# Tuning a nanobody against a bacterial YlxR domain protein

One arginine stood out on the target, a bacterial YlxR domain-containing protein. Sitting in a loop, it met the starting nanobody through both a backbone hydrogen bond and a salt bridge. Every structure and outcome here was computed rather than measured.

Target sequence: MALPNWYRRCIGCGEGRDKRKMLRIVKNKGQAPELDLQQKKPGRGAYVCPNSQCVMLARKKRGLERSFRCSVDDQIYEKLIQQVSAVENRKS

Starting nanobody: QVQLQESGGGLVQAGGSLRLSCAASGRTSSIYNMGWFRQAPGKEREFVAAILYINDYTYDADSVKGRFAISRDNAKNTVYLQMNSLKPEDTAVYYCAATDLVTITVGPDEYDYWGQGTQVTVSS

The predicted pose of the binder on its target:
């Protein structure tokens, strides 16, 4: 069964959706993983829903490490949590 | 369901400035991306600028880069377009738009919610 090119699964909750509704983290050989807001950087991508629950679950499950098959500095998870929490707080 | 309301349009002489506002109301929790488009008579609606709520990342169309700046108020669901050094070719109806996409998007078809528009007229 072929899935559309825009379809990806969240590394936190495992739910599939349009990749443009998720945050992309990109990994290139010899470089630290980084947030790719435009989804245009070359490299292996991992996707997570833009909310703190999914980011925290991804961190607990080591979702980036599994996706990239390498060790990942916790700093990228902390950055993601900070970014999504700031957005969530604008609504209170 | 999200409702968008523009304000701040009007008549201004070339070289002048205007500040447009767009207030969002309703179920705004899924809105991560807001932008401005404009449409001159007889032309297609064109992208002007957009801002991501994730980190306030902004992107401006080349035709307005350096003259227009999009911003937002963290305390309100309001987005602004500061328009400086206005030219007669900036005359158009300006529309605010919103989407749940988390990437900057320039295509009008990718925006789910639209305001009714505000007229900006730049006289020579």
């Amino acid at each position: 069964m072929a899935l559309p090119n825009w379809y990806r699964r969240c590394i936190g909750c495992g739910e599939g959706r349009d990749k443009r509704k998720m945050l992309r983290i990109v990994k290139n050989k010899g470089q630290a993983p980084e947030l790719d807001l435009q989804q245009k950087k070359p490299g292996r991508g991992a996707y997570v829903c833009p909310n703190s629950q999914c980011v925290m679950l991804a961190r607990k499950k080591r979702g980036l490490e599994r996706s990239f098959r390498c060790s990942v500095d916790d700093q990228i998870y902390e950055k993601l949590i900070q970014q999504v929490s700031a957005v969530e707080n604008r609504k209170s | 369901q999200v409702q968008l309301q523009e304000s701040g349009g009007g008549l201004v002489q070339a070289g002048g400035s205007l500040r447009l506002s767009c207030a969002a109301s309703g179920r705004t929790s899924s809105i991560y991306n807001m932008g401005w488009f404009r449409q001159a008579p007889g032309k297609e609606r064109e992208f002007v600028a957009a801002i991501l709520y994730i980190n306030d990342y902004t992107y401006d169309a080349d035709s307005v880069k350096g003259r227009f700046a999009i911003s937002r108020d963290n305390a309100k669901n309001t987005v602004y377009l500061q328009m400086n050094s206005l030219k007669p070719e900036d005359t158009a109806v300006y529309y605010c738009a919103a989407t749940d996409l988390v990437t900057i998007t320039v295509g009008p078809d990718e925006y789910d919610y639209w305001g009714q528009g505000t007229q900006v007229t730049v006289s020579s």

Numbering runs sequentially along each chain, with no antibody scheme. The binder's CDR3 covered that arginine, Arg20, and its neighbor Lys21, while CDR1 and CDR2 reached the target helix bearing Gln83, Val87 and Arg90. A script chose the substitutions, each made in the binder on top of the running best.

## Mutant 1: T28G, Y32L, N55H

Introducing T28G, Y32L and N55H brought no real shift in predicted binding, so the start remained the running best. In CDR1, Gly28 gave up a faint contact, and Leu32 kept target Pro50 but lost Val87. In CDR2, His55 added a hydrogen bond to target Gln83. Gains and losses may have canceled.

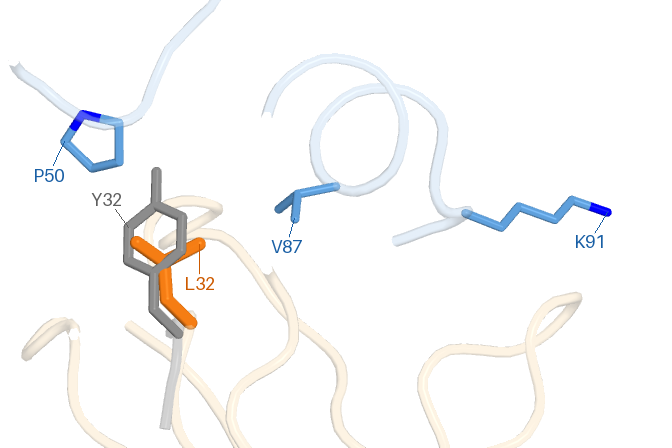
Y32L near target Pro50, Val87 and Lys91, with the old side chain gray, the new one orange and target residues blue. Each close-up shows one of several predicted models, with close polar atoms joined by dashes; the text follows the consensus of the predictions, so the two can differ.

## Mutant 2: N55S, L101K

Relative to the running best, N55S with L101K was predicted to disfavor complex formation. Binder Asn55 had rested against target Leu37, and Leu101 against Arg20 and Lys21, but the mutant could not be placed reliably. Those basic residues might repel a lysine, though neither substitution was tested alone.

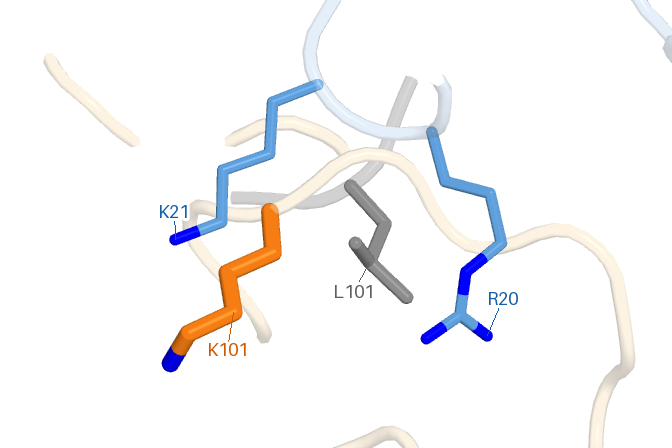
L101K overlaid on the earlier pose, beside target Arg20 and Lys21.

## Mutant 3: I54H

Compared with the running best, the binder carrying I54H showed a loss of predicted affinity. Ile54 in CDR2 had nestled among target Leu23, Gln83 and Val87. The mutant's placement was uncertain, but a polar ring plausibly suited this largely greasy patch poorly.

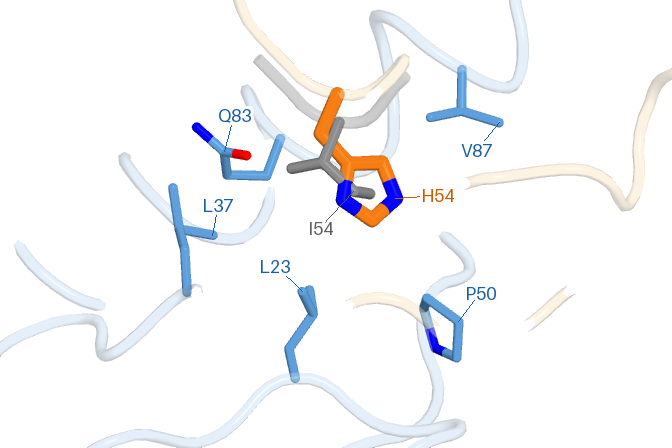
I54H among target Leu23, Leu37, Pro50, Gln83 and Val87.

## Mutant 4: S29V

Introducing S29V gave a decline in predicted binding. The backbone hydrogen bond from this CDR1 position to target Lys91 disappeared, and the binder shifted. It found new contacts along the helix, but its Tyr32 left target Pro50 and Val87. A branched side chain may have altered the loop's shape.

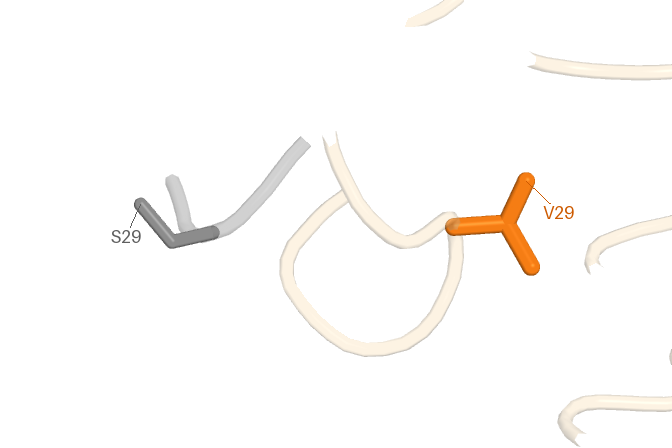
S29V with the old binder overlaid on the new pose and no target residue close enough to draw.

## Mutant 5: I54V

I54V seemed to leave modelled complex formation unaffected and was not kept. Valine reached the same target residues as isoleucine: Leu23, Gln83 and Val87. The patch apparently tolerated a smaller side chain that stayed aliphatic.

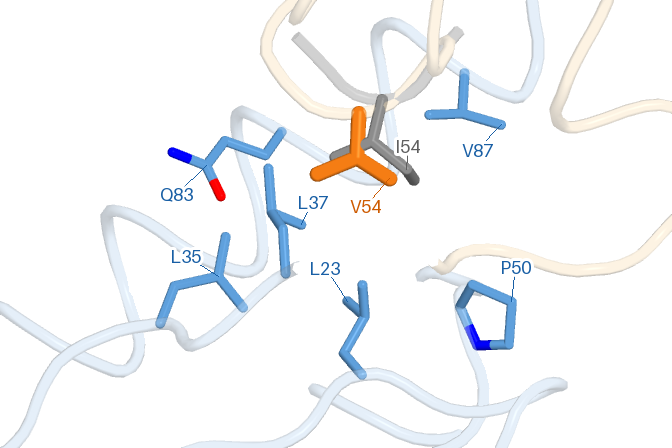
I54V among target Leu23, Leu35, Leu37, Pro50, Gln83 and Val87.

## Mutant 6: Y53R, T103R, E110D

The binder carrying Y53R, T103R and E110D lost predicted affinity, and no dependable pose emerged. Previously, binder Tyr53 had met target Arg90, Thr103 had met Gln39, and Glu110 had paired with Arg20. Adding arginines to face a basic surface could have hurt, as could shortening the acid.

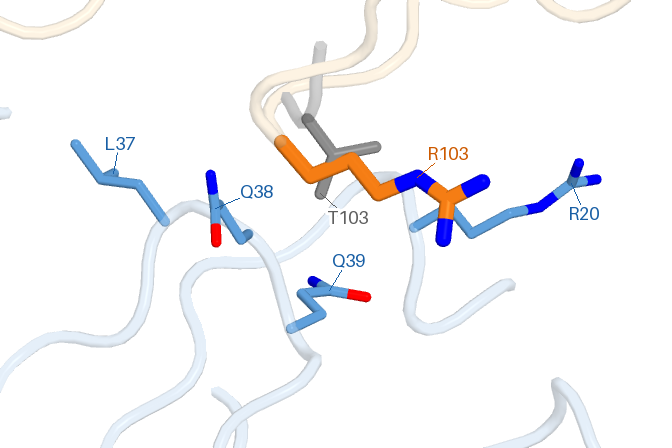
T103R near target Arg20, Leu37, Gln38 and Gln39.

## Mutant 7: N55D, V106T

Introducing N55D and V106T improved predicted binding, making this the running best. Binder position 55 traded its contact with target Leu37 for a hydrogen bond to Gln83, while position 106 had no lasting target contact before or after. That hints at Asp55, whose charge may suit this basic target, but the pair was never separated. His55 had also bonded to Gln83, in a mutant with no net gain.

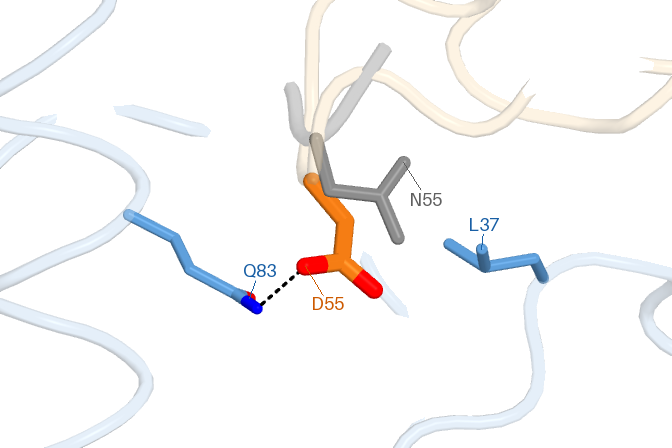
N55D beside target Leu37 and Gln83.

## Mutant 8: S29L

Relative to the new running best, S29L was predicted to strongly disfavor complex formation. Binder Ser29 had held target Lys91 through a backbone hydrogen bond, and the mutant found no convincing fit. Leucine offers the same backbone atoms, so bulk or loop shape may have been the problem.

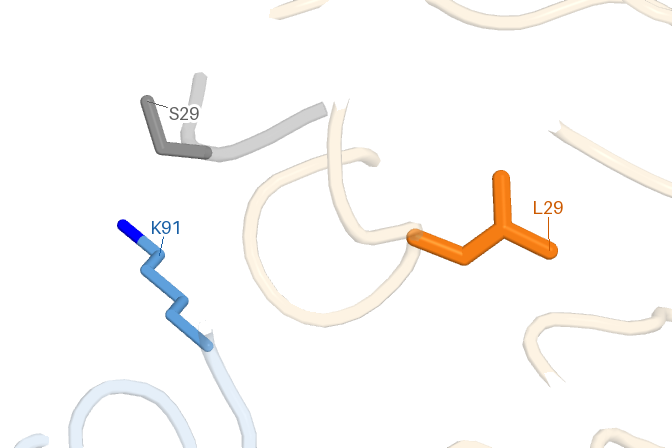
S29L overlaid on the earlier pose, beside target Lys91.

## Mutant 9: S29V

Retried on this background, S29V showed a large loss of predicted affinity. This time the model could not position the binder with any confidence. Both larger, hydrophobic replacements had now fared poorly, suggesting that the approach to target Lys91 favored a small, polar residue.

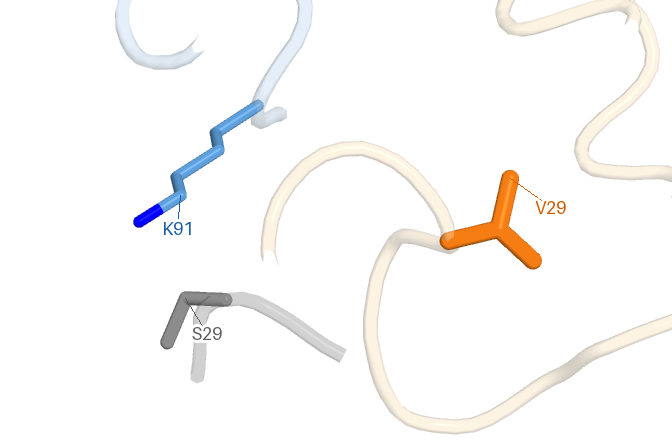
S29V overlaid on the earlier pose, beside target Lys91.

## Mutant 10: D100W

Introducing D100W produced a steep decline in predicted binding. Asp100 in CDR3 had lain against target Lys21 and formed a salt bridge with it, whereas tryptophan made no persistent target contact. Losing the charge pair was the likely cost.

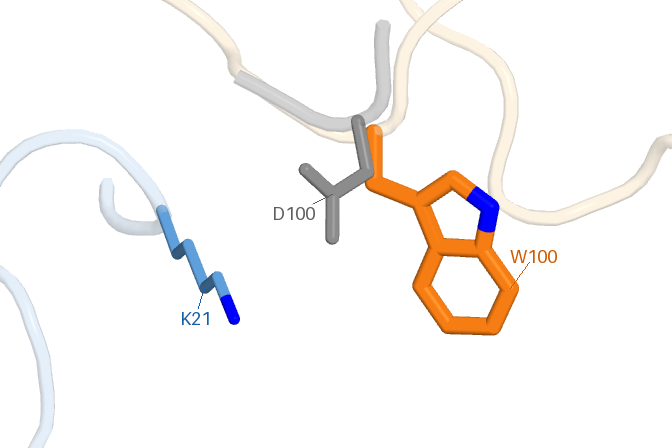
D100W beside target Lys21.

## Mutant 11: Y53I, D100N, V102F

Together, Y53I, D100N and V102F seemed to heavily disfavor modelled complex formation, leaving the pose unresolved. Binder Tyr53 had leaned on target Val87 and Arg90, while Val102 had bonded backbone to backbone with Arg20 and fitted against Lys21, Met22 and Pro50. Phenylalanine may have crowded that spot, and Asn100 lacked the charge to pair with target Lys21, so the blame could be shared.

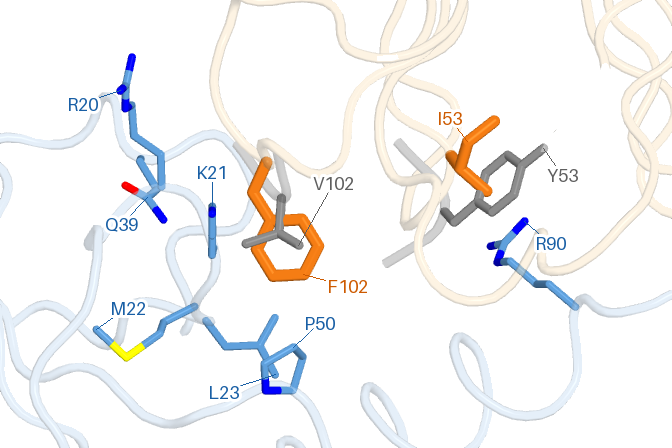
V102F and Y53I with target Arg20, Lys21, Met22, Pro50 and Arg90 among the residues drawn.

## Mutant 12: L101R

The binder carrying L101R showed essentially no change in predicted affinity and was set aside. Arg101 in CDR3 stayed against target Arg20, despite their like charges, and lost Lys21. This tolerance weakened the case for blaming repulsion in mutant 2.

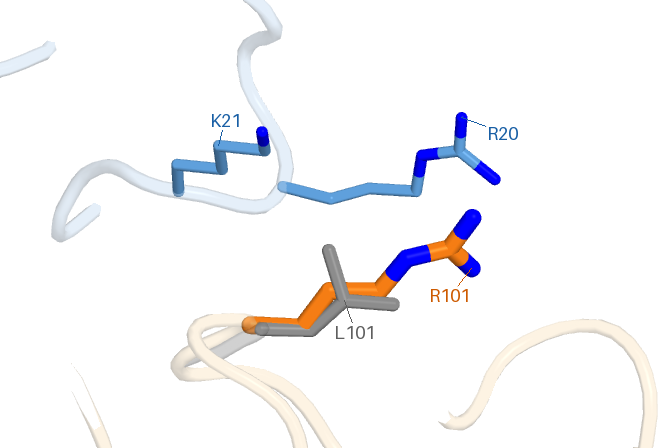
L101R beside target Arg20 and Lys21.

## Mutant 13: D56E

Introducing D56E yielded no clear shift in predicted binding, and the running best stood. Asp56 in CDR2 had only grazed target Arg90, while the longer glutamate formed a salt bridge with it. The cost of ordering flexible side chains may have offset the attraction.

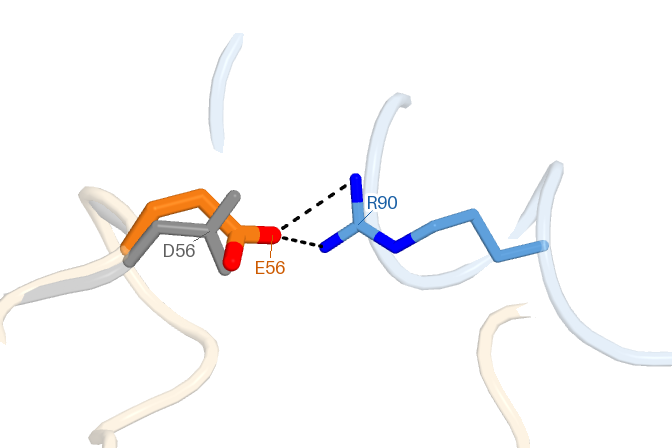
D56E beside target Arg90.

## Mutant 14: Y32K, T103I, E110V

Relative to the running best, Y32K, T103I and E110V were predicted to sharply disfavor complex formation, with no trustworthy pose. They removed the ring lying against target Pro50 and Val87, the threonine bonded to the backbone of target Leu37, and the acid paired with target Arg20. Any of these might have mattered.

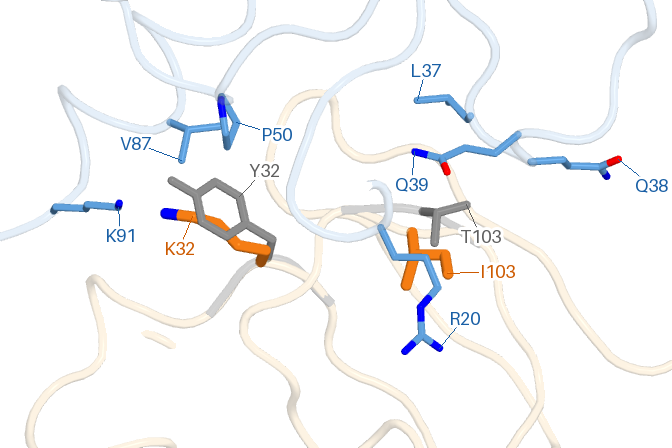
T103I and Y32K overlaid on the earlier pose, near target Arg20, Leu37, Gln38, Gln39, Pro50, Val87 and Lys91.

## Mutant 15: T103I

The binder carrying T103I alone gained predicted affinity and became the running best. Ile103 in CDR3 gave up the hydrogen bond to target Leu37, kept Arg20 and Gln39, and added Gln38. Broader nonpolar contact apparently outweighed the lost bond. By inference, mutant 14 had suffered from Y32K, E110V or both.

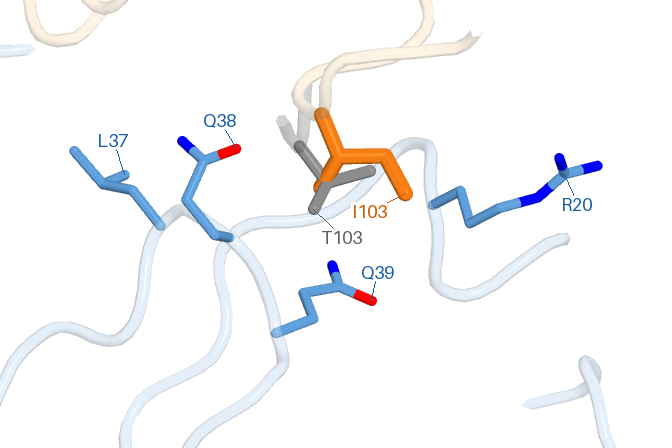
T103I among target Arg20, Leu37, Gln38 and Gln39.

## Mutant 16: Y53L, I54L, D109E

Introducing Y53L, I54L and D109E improved predicted binding, and all three were carried forward. Binder Leu54 kept target Leu23 and Val87, reached Pro50 and gained a backbone hydrogen bond to Gln83. Leu53 only brushed the helix where tyrosine had rested, and position 109 stayed off the interface. A better fit at 54 is a plausible explanation, though no mutant isolated it.

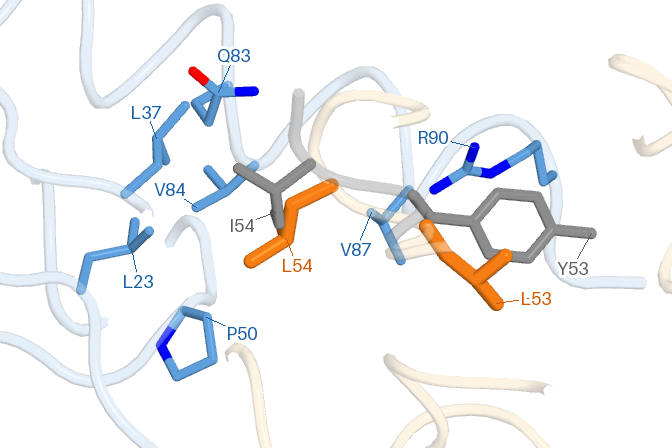
I54L and Y53L near target Leu23, Leu37, Pro50, Gln83, Val84, Val87 and Arg90.

## Mutant 17: I103F

Against that running best, I103F seemed to strongly disfavor modelled complex formation. Binder Ile103 had fitted among target Arg20, Gln38 and Gln39, but the mutant had no reliable placement. A rigid aromatic ring was probably too large for the space.

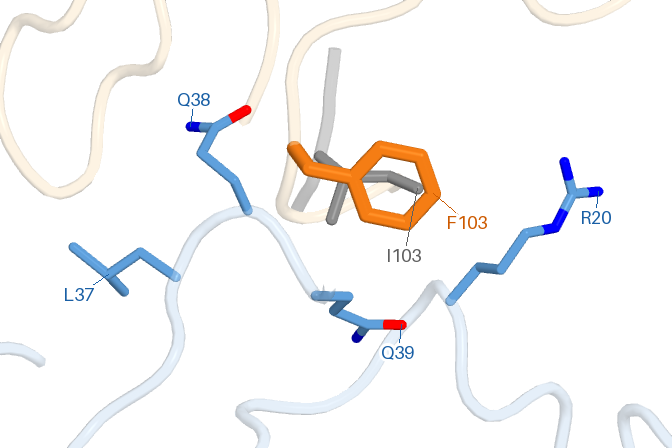
I103F among target Arg20, Leu37, Gln38 and Gln39.

## Mutant 18: L52K

The binder carrying L52K showed a loss of predicted affinity. Leu52 in CDR2 had hardly reached target Gln38, whereas lysine hydrogen-bonded to it and to the backbone of Leu37. Binder Tyr57, meanwhile, lost touch with Gln38. The contacts alone did not explain the loss, though stripping water from the lysine may have been costly.

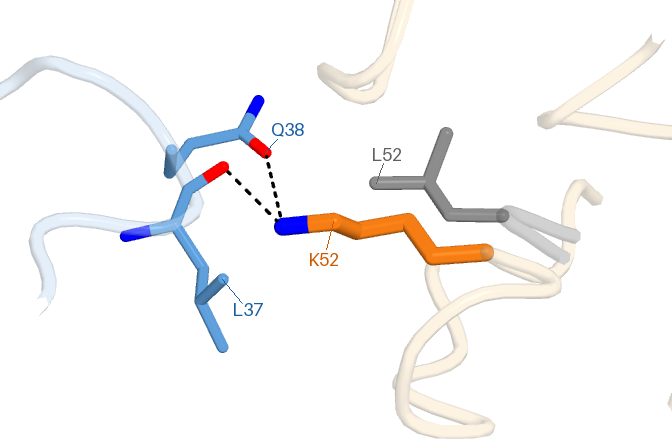
L52K beside target Leu37 and Gln38.

## Mutant 19: L101Y

Introducing L101Y left predicted binding about the same, so leucine stayed. Tyrosine preserved the contacts with target Arg20 and Lys21 and added a hydrogen bond to Arg20. That bond may simply have replaced one with water.

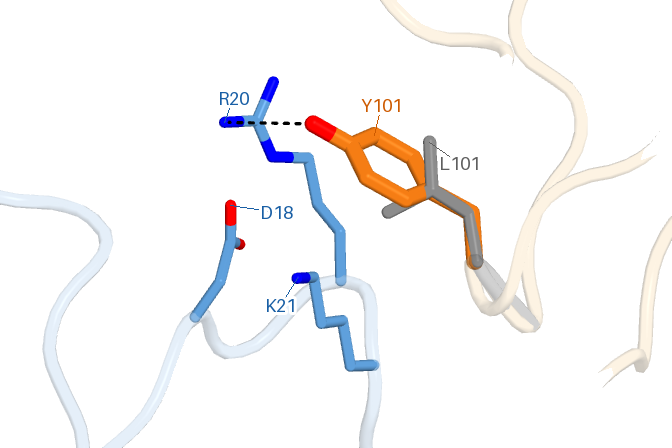
L101Y near target Asp18, Arg20 and Lys21.

## What this target wants from a binder

The overall best was mutant 16, carrying Y53L, I54L, N55D, T103I, V106T and D109E. Its predicted binding was far better than the start's, and its interface was modelled with moderate confidence.

Final nanobody: QVQLQESGGGLVQAGGSLRLSCAASGRTSSIYNMGWFRQAPGKEREFVAAILLLDDYTYDADSVKGRFAISRDNAKNTVYLQMNSLKPEDTAVYYCAATDLVIITTGPEEYDYWGQGTQVTVSS

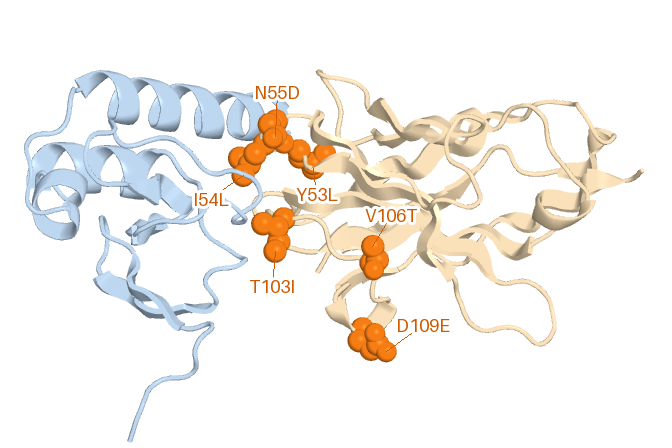
The final complex, with the target pale blue, the binder pale orange and side chains that differ from the start as orange spheres.

The predictions favored acids facing the target's basic loop, with binder Asp100 at Lys21 and, on less direct evidence, Glu110 at Arg20. Nearby, they favored compact aliphatic side chains: Ile103 against target Gln38 and Gln39, and probably Val102. Binder position 101 was permissive, accepting leucine, arginine or tyrosine.

Toward the helix, they favored an aliphatic residue at binder position 54 against target Leu23 and Val87, and a small Ser29 beside target Lys91. The best design also placed its Tyr32 on target Pro50 and an aspartate at 55, though neither position was tested alone.

The changes to avoid, by these predictions, were larger hydrophobic residues at binder position 29, histidine at 54, lysine at 52, and bulky rings at 100 or 103. An extra hydrogen bond or salt bridge was no guarantee of stronger predicted binding.